# Designing a minibinder against a Sutterella PEGA domain-containing protein

Target sequence: MRRSAKFTVLGVLGTVLLLSGCTTYVSVASDPEGAVITSADGSETYGRAPVTIEYDRDTLEANLGKVPGFVATWPSGAKAATEAPYVVRDFKYGAQIELQRPADAPGLEEDLRFALEQAQERAKRAEADRRRLQLYYQGGWMHGPFFGPGFWYFP

Starting binder sequence: PPNLSPKSRLRAMIIEIIAQILLLIKEDDDDDDDDEDIEIVIAQLVSLYEEFRNSDLSPEERKELVKETIILIIIALLQ

Modelled complex:
Amino acid sequence: MRRSAKFTVLGVLGTVLLLSGCTTYVSVASDPEGAVITSADGSETYGRAPVTIEYDRDTLEANLGKVPGFVATWPSGAKAATEAPYVVRDFKYGAQIELQRPADAPGLEEDLRFALEQAQERAKRAEADRRRLQLYYQGGWMHGPFFGPGFWYFP
Amino acid sequence: PPNLSPKSRLRAMIIEIIAQILLLIKEDDDDDDDDEDIEIVIAQLVSLYEEFRNSDLSPEERKELVKETIILIIIALLQ
Repeated sequence: MRRSAKFTVLGVLGTVLLLSGCTTYVSVASDPEGAVITSADGSETYGRAPVTIEYDRDTLEANLGKVPGFVATWPSGAKAATEAPYVVRDFKYGAQIELQRPADAPGLEEDLRFALEQAQERAKRAEADRRRLQLYYQGGWMHGPFFGPGFWYFP
Repeated sequence: PPNLSPKSRLRAMIIEIIAQILLLIKEDDDDDDDDEDIEIVIAQLVSLYEEFRNSDLSPEERKELVKETIILIIIALLQ
């Protein structure tokens, strides 16, 4: 995306968000990373953690903050879940949920391997991006030590 | 990233460091440019040390992280 278009898009997005003010964001992360997040009733698949799920605030308030619970499923088949229904207590700032893999579930090595593979891809991409930035910005910026996909997600 | 528990933050940091070390090892080139890659790993190790020092981990949590680190090292060595 070109620089001027990025500034224009960011400006319009900022204005729309300020005028709307009606969305509650629920962020769901998994530990180890990469579990697939679904609703506890099975009706929705939200994607591979970390994910951000949007709820209409007025609807959420009318339902007393209740949403379907969340289930994380790791590649091994290990699962973790929130309570169902899950209650969002802060309609303005939303919620941040971390689902931890059960320590005693089988397949730990498979799930750790998957998380490592994801981290390797991030490291490879970050190196490629750093080399491109060095071409554009002499004396350029270094990446930080914790450079992952959740670092740049837009809440 | 989201506000993770101390154990989960440390696990994520360990995985990232091992991934970075694997990238460094695969870059089998001559040498003088490896200083930047080594600096990244050193910075990550310093951050891990600081996070570990500031964390109030139970002995059980520490044992769990050690076990998982050994598993991750074995996975990395078998690649």

All structures and binding effects here are computed, not measured.

## 1. p.Glu27Asp

The binder mutation p.Glu27Asp is predicted to be neutral. Shortening this helix 1 side chain adds a salt bridge to target Arg131 but leaves a negative charge beside target Glu127. The starting sequence remains the working design.

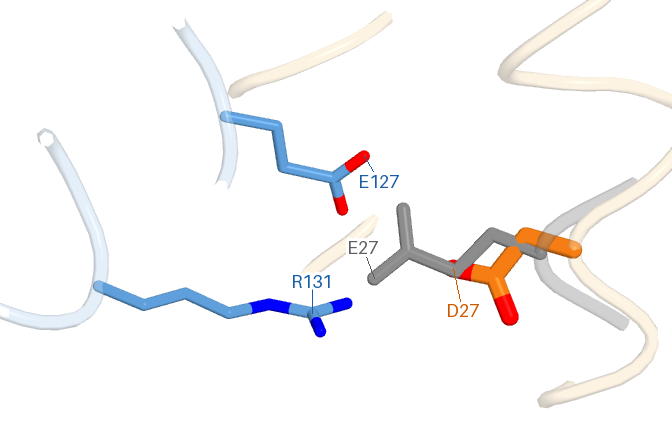
Binder p.Glu27Asp, with the old side chain gray, the new one orange, and target Glu127 and Arg131 blue. Throughout, dashed lines are the polar contacts of just the one model drawn; the text goes by what most predictions agree on, which may be fewer bonds.

## 2. p.Ser8Thr, p.Arg11Leu, p.Leu72Val

This candidate ranks far worse and cannot be placed reliably on the target. In the working design, Ser8 hydrogen-bonds to target Asp31, Glu98 and Gln100, Arg11 pairs with target Asp31, and Leu72 meets target Leu112. Losing the arginine's charge may matter, but no mutation is isolated.

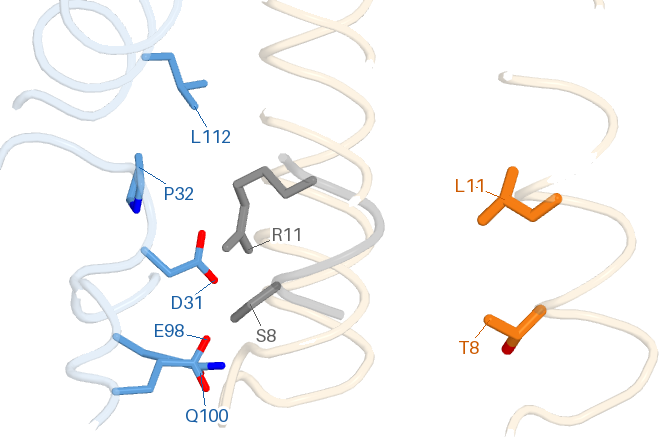
Binder p.Ser8Thr and p.Arg11Leu, overlaid on the earlier pose, with target Asp31, Glu98 and Gln100.

## 3. p.Asp37Arg

The mutation p.Asp37Arg is predicted to improve binding and is carried forward. In binder helix 2, Asp37 forms a salt bridge with target Arg130 but lies near target Glu127. Arginine pairs with that glutamate instead, which apparently outweighs its own proximity to target Arg131.

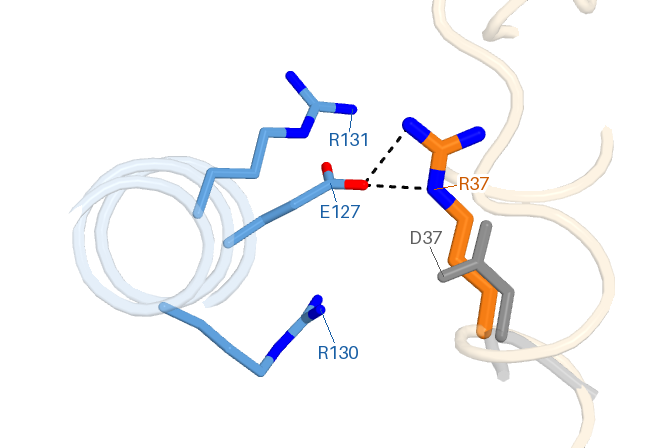
Binder p.Asp37Arg with target Glu127, Arg130 and Arg131.

## 4. p.Glu16Met, p.Glu39Asp, p.Leu72Tyr

Together these mutations are predicted to impair binding severely, leaving no dependable model of the complex. Beforehand, binder Glu16 only grazes target Ala119, binder Glu39 has no lasting contact, and binder Leu72 rests against target Leu112 and Leu116. Tyrosine might crowd those leucines, though its effect cannot be separated.

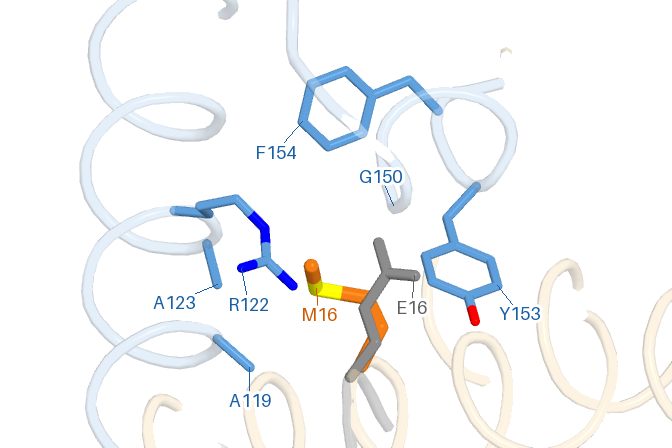
Binder p.Glu16Met with target Ala119, Arg122 and Ala123.

## 5. p.Asn3Phe

Introducing p.Asn3Phe is predicted to boost binding greatly, and it joins the working design. In the binder's N-terminal loop, Asn3 contacts only target Gln96, with a hydrogen bond. Phenylalanine spreads across target Ser27, Ala29, Gln96, Ile97 and Glu98, while binder Pro1 gains contact with target Pro50. Covering these strands seems worth more than the hydrogen bond.

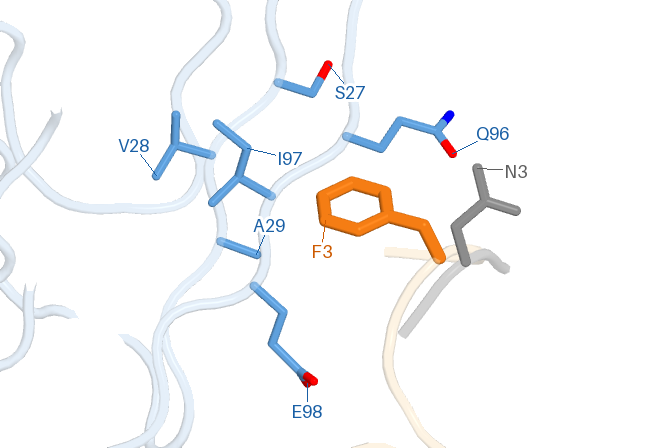
Binder p.Asn3Phe with target Ser27 to Ala29 and Gln96 to Glu98.

## 6. p.Phe3Lys, p.Arg11Tyr, p.Leu22Tyr

This combination ranks far worse, and its placement is uncertain. It removes the binder's Phe3 ring, the Arg11 salt bridge to target Asp31, and the leucine lying against target Leu116 and Gln120. Any of these changes could contribute.

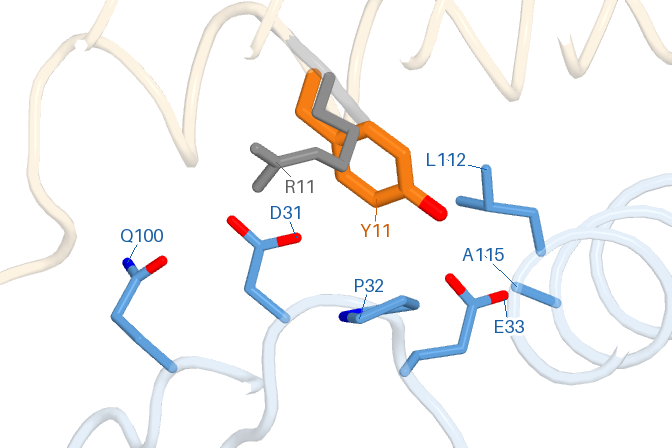
Binder p.Arg11Tyr with target Asp31, Pro32 and Glu33.

## 7. p.Ser8Tyr

On its own, p.Ser8Tyr is predicted to be strongly deleterious, with no reliable bound arrangement. The small serine in binder helix 1 sits within hydrogen-bonding reach of target Asp31, Glu98 and Gln100. An aromatic ring probably cannot fit there.

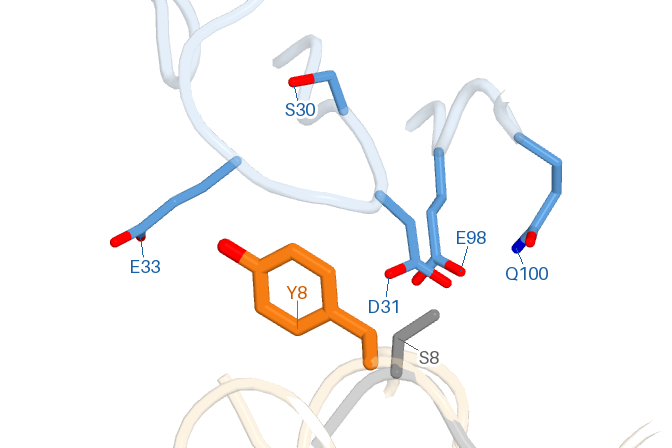
Binder p.Ser8Tyr with target Asp31, Glu98 and Gln100.

## 8. p.Phe3Ser

The p.Phe3Ser candidate ranks worse. Serine trades the ring's broad contact with the target strands for a hydrogen bond to target Gln96, and binder Pro1 leaves target Pro50. As with asparagine, a small polar group seems to cover too little surface.

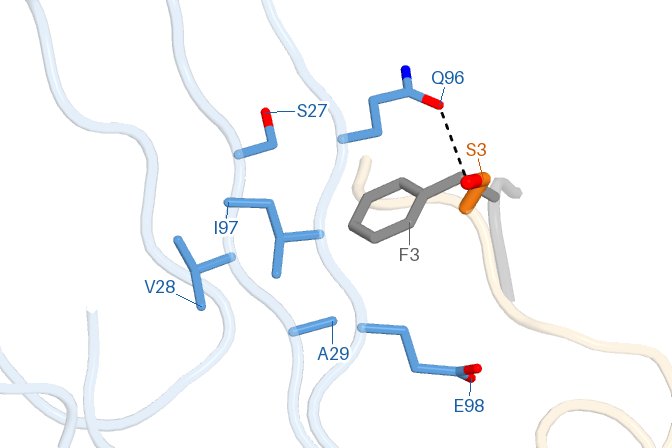
Binder p.Phe3Ser with target Ser27 to Ala29 and Gln96 to Glu98.

## 9. p.Lys7Ala, p.Ser8Ala, p.Glu64Gln

This set is predicted to be beneficial, and all three mutations are kept. Binder position 7 loses a marginal contact with target Gln100. Binder Ala8 stays against target Asp31 without serine's hydrogen bonds, and binder position 64 now brushes target Leu108 as well as Ala103. Binder Phe3 loses contact with target Glu98. These contacts do not explain the gain, but the serine's hydrogen bonds appear dispensable.

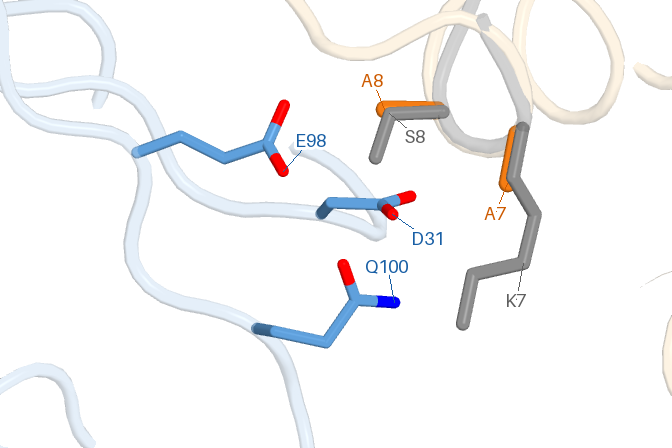
Binder p.Ser8Ala and p.Lys7Ala with target Asp31, Glu98 and Gln100.

## 10. p.Glu16Asp, p.Leu23Val, p.Glu68Thr

This candidate ranks about the same and is not adopted. Binder Asp16, like glutamate, pairs with target Arg122 near target Glu33. Binder Val23 keeps target Ala123 and exchanges Glu127 for Lys124, while binder Thr68 touches target Leu108 as well as Leu112. Binder Asp33 gains a salt bridge to target Arg130, but binder Arg37 also nears that positive charge. The changes may be minor or may cancel.

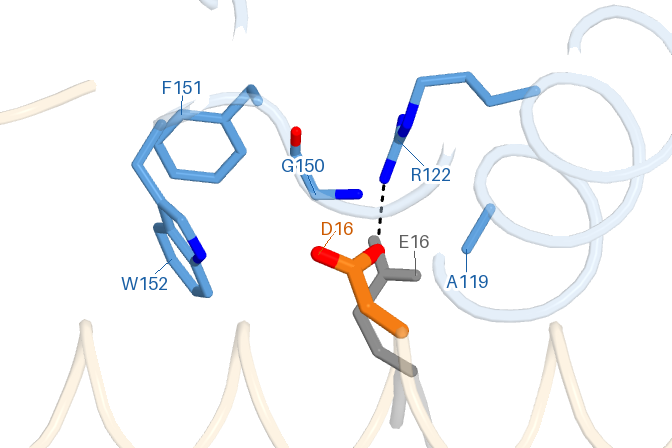
Binder p.Glu16Asp with target Ala119 and Arg122.

## 11. p.Ser5Val

The loop mutation p.Ser5Val is predicted to diminish binding sharply. Binder Ser5 makes backbone and side-chain hydrogen bonds with target Glu98, whereas valine holds no stable contact. Binder Pro1 also loses target Ala29 and Pro50, and binder Phe3 loses target Ser27, suggesting that the serine anchors the loop.

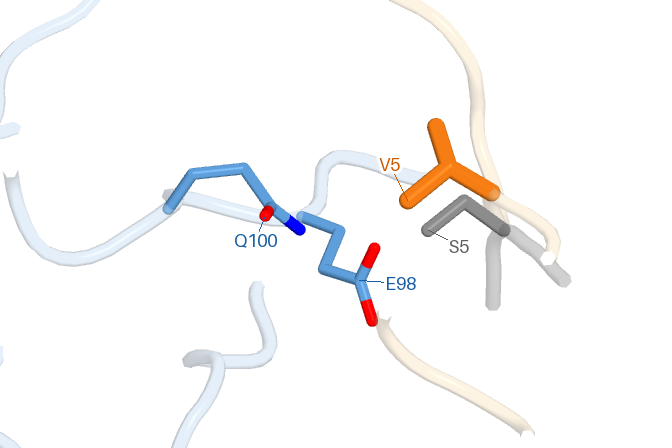
Binder p.Ser5Val with target Glu98 and Gln100.

## 12. p.Ala8Ser, p.Leu23Ala, p.Arg37Asp

With these mutations, the design ranks far worse. Binder Ser8 recovers its hydrogen bonds, but binder Ala23 scarcely reaches target Ala123, and binder Asp37 again faces target Glu127 while pairing with Arg130. The binder also loses its Pro1 contacts and the bridge from Asp33 to target Arg131. More hydrogen bonds at one site do not guarantee a better interface.

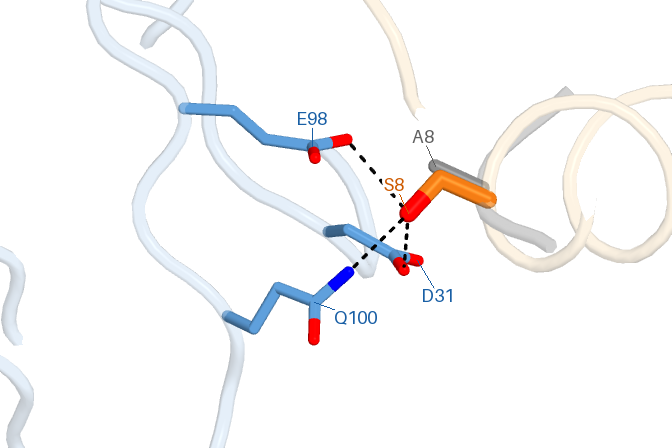
Binder p.Ala8Ser with target Asp31, Glu98 and Gln100.

## 13. p.Leu4Phe

The mutation p.Leu4Phe is predicted to impair binding. The ring keeps leucine's contact with target Glu98 and adds Ala29, but binder Pro1 loses target Ala29 and Pro50, and binder Phe3 loses target Ser27. The larger residue may displace its loop neighbours.

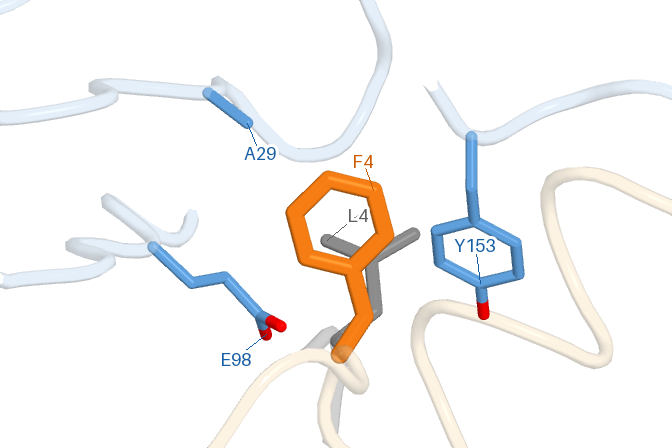
Binder p.Leu4Phe with target Ala29, Glu98 and Tyr153.

## 14. p.Leu22Ile

Predicted binding is essentially unchanged by p.Leu22Ile, so leucine stays. Both isomers lie against target Leu116 and Gln120. Elsewhere, binder Ile75 reaches target Leu116 and binder Asp29 approaches the like charge of target Glu127, with no evident net benefit.

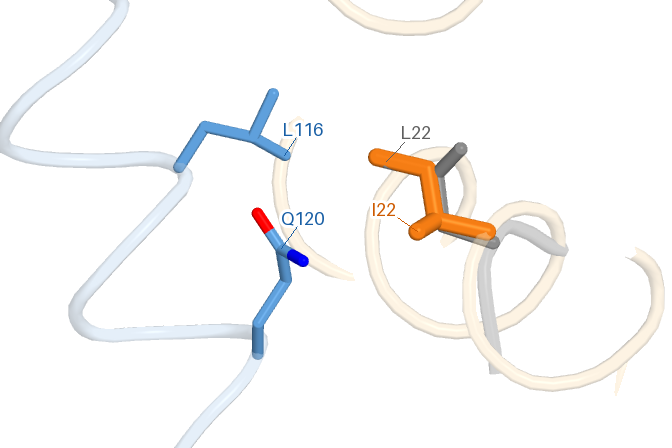
Binder p.Leu22Ile with target Leu116 and Gln120.

## 15. p.Glu27Asp

In the current working design, p.Glu27Asp again ranks about the same and is left out. Glutamate only skims target Lys124, and aspartate has no persistent partner, so this position appears peripheral.

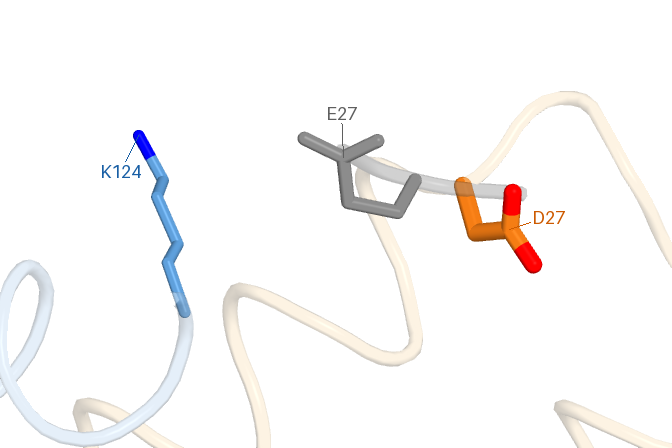
Binder p.Glu27Asp with target Lys124.

## 16. p.Arg11Glu

The charge reversal p.Arg11Glu is predicted to be highly deleterious, and no trustworthy complex emerges. Binder Arg11 lies against target Asp31 and Pro32 and forms a salt bridge with the aspartate. Glutamate would likely turn that attraction into repulsion. A need for this bridge also fits the earlier combinations containing leucine or tyrosine here.

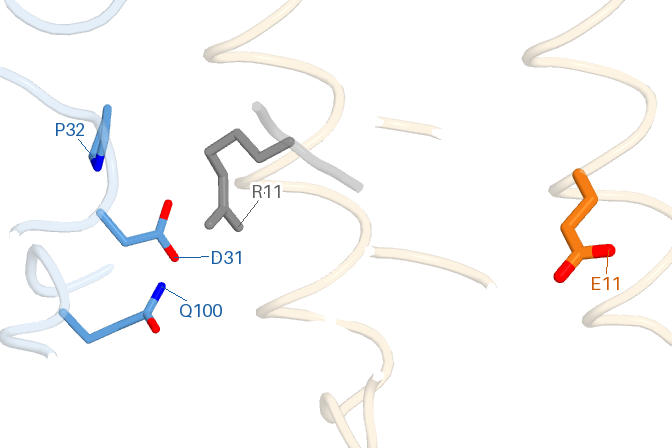
Binder p.Arg11Glu, overlaid on the earlier pose, with target Asp31, Pro32 and Gln100.

## 17. p.Glu68Gln

In binder helix 3, p.Glu68Gln is predicted to be neutral and is not retained. Both side chains rest on target Leu112, a contact that seems indifferent to their charge.

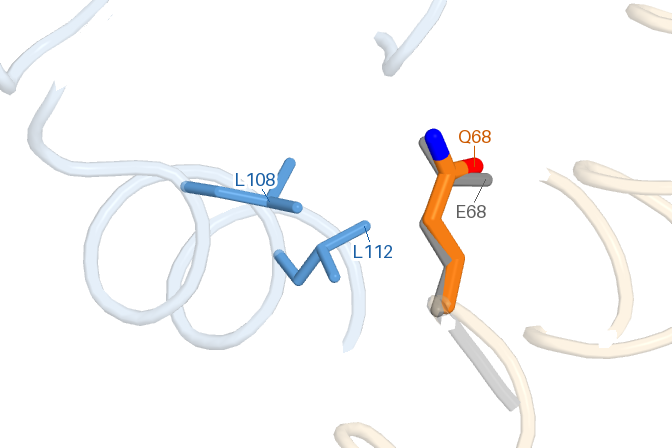
Binder p.Glu68Gln with target Leu108 and Leu112.

## 18. p.Pro1Ser

The mutation p.Pro1Ser is predicted to diminish binding. Proline sits against target Ala29 and Pro50, while serine finds no steady partner, probably because it offers less nonpolar surface. Binder Phe3 also loses target Ile97, and binder Gln79 loses its hydrogen bond to target Gln120.

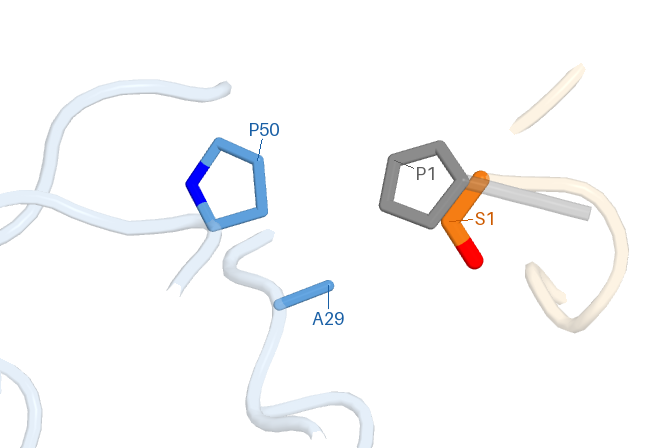
Binder p.Pro1Ser with target Ala29 and Pro50.

## 19. p.Pro1Val

The p.Pro1Val candidate ranks about level with the working design, which keeps proline. Valine preserves the contacts with target Ala29 and Pro50, suggesting that nonpolar surface matters more here than proline's ring.

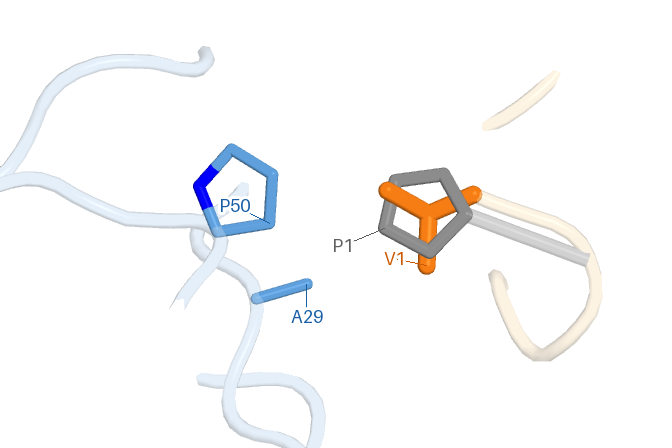
Binder p.Pro1Val with target Ala29 and Pro50.

## The final design and what the target favors

The best design carries p.Asn3Phe, p.Lys7Ala, p.Ser8Ala, p.Asp37Arg and p.Glu64Gln. It ranks far better than the start, and its interface is predicted with confidence.

Final binder sequence: PPFLSPAARLRAMIIEIIAQILLLIKEDDDDDDDDERIEIVIAQLVSLYEEFRNSDLSPEERKQLVKETIILIIIALLQ

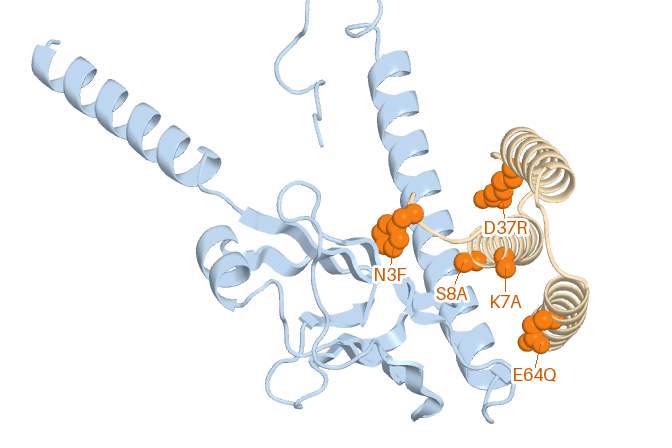
The final complex, with the target pale blue, the binder pale orange, and side chains that differ from the start as orange spheres.

The predictions favor a binder loop fitted closely to the target strands, with nonpolar proline or valine at position 1, phenylalanine at 3, leucine at 4, and serine at 5 to hydrogen-bond with target Glu98. Beside target Asp31, they favor a small residue at binder position 8 and arginine at 11. Arginine is also preferred over aspartate at binder position 37, facing target Glu127.

Binder Ile15, Ile18, Ala19, Leu22, Leu23, Ile71, Leu72 and Ile75 form a nonpolar face along the target's helical surface, including Leu112 and Leu116, although most are not tested individually. Binder positions 22, 27 and 68 tolerate conservative changes.

The predictions argue against bulky aromatics at binder positions 4 and 8, small polar residues at 1 and 3, loss of the hydrogen-bonding serine at 5, and negative charge at 11.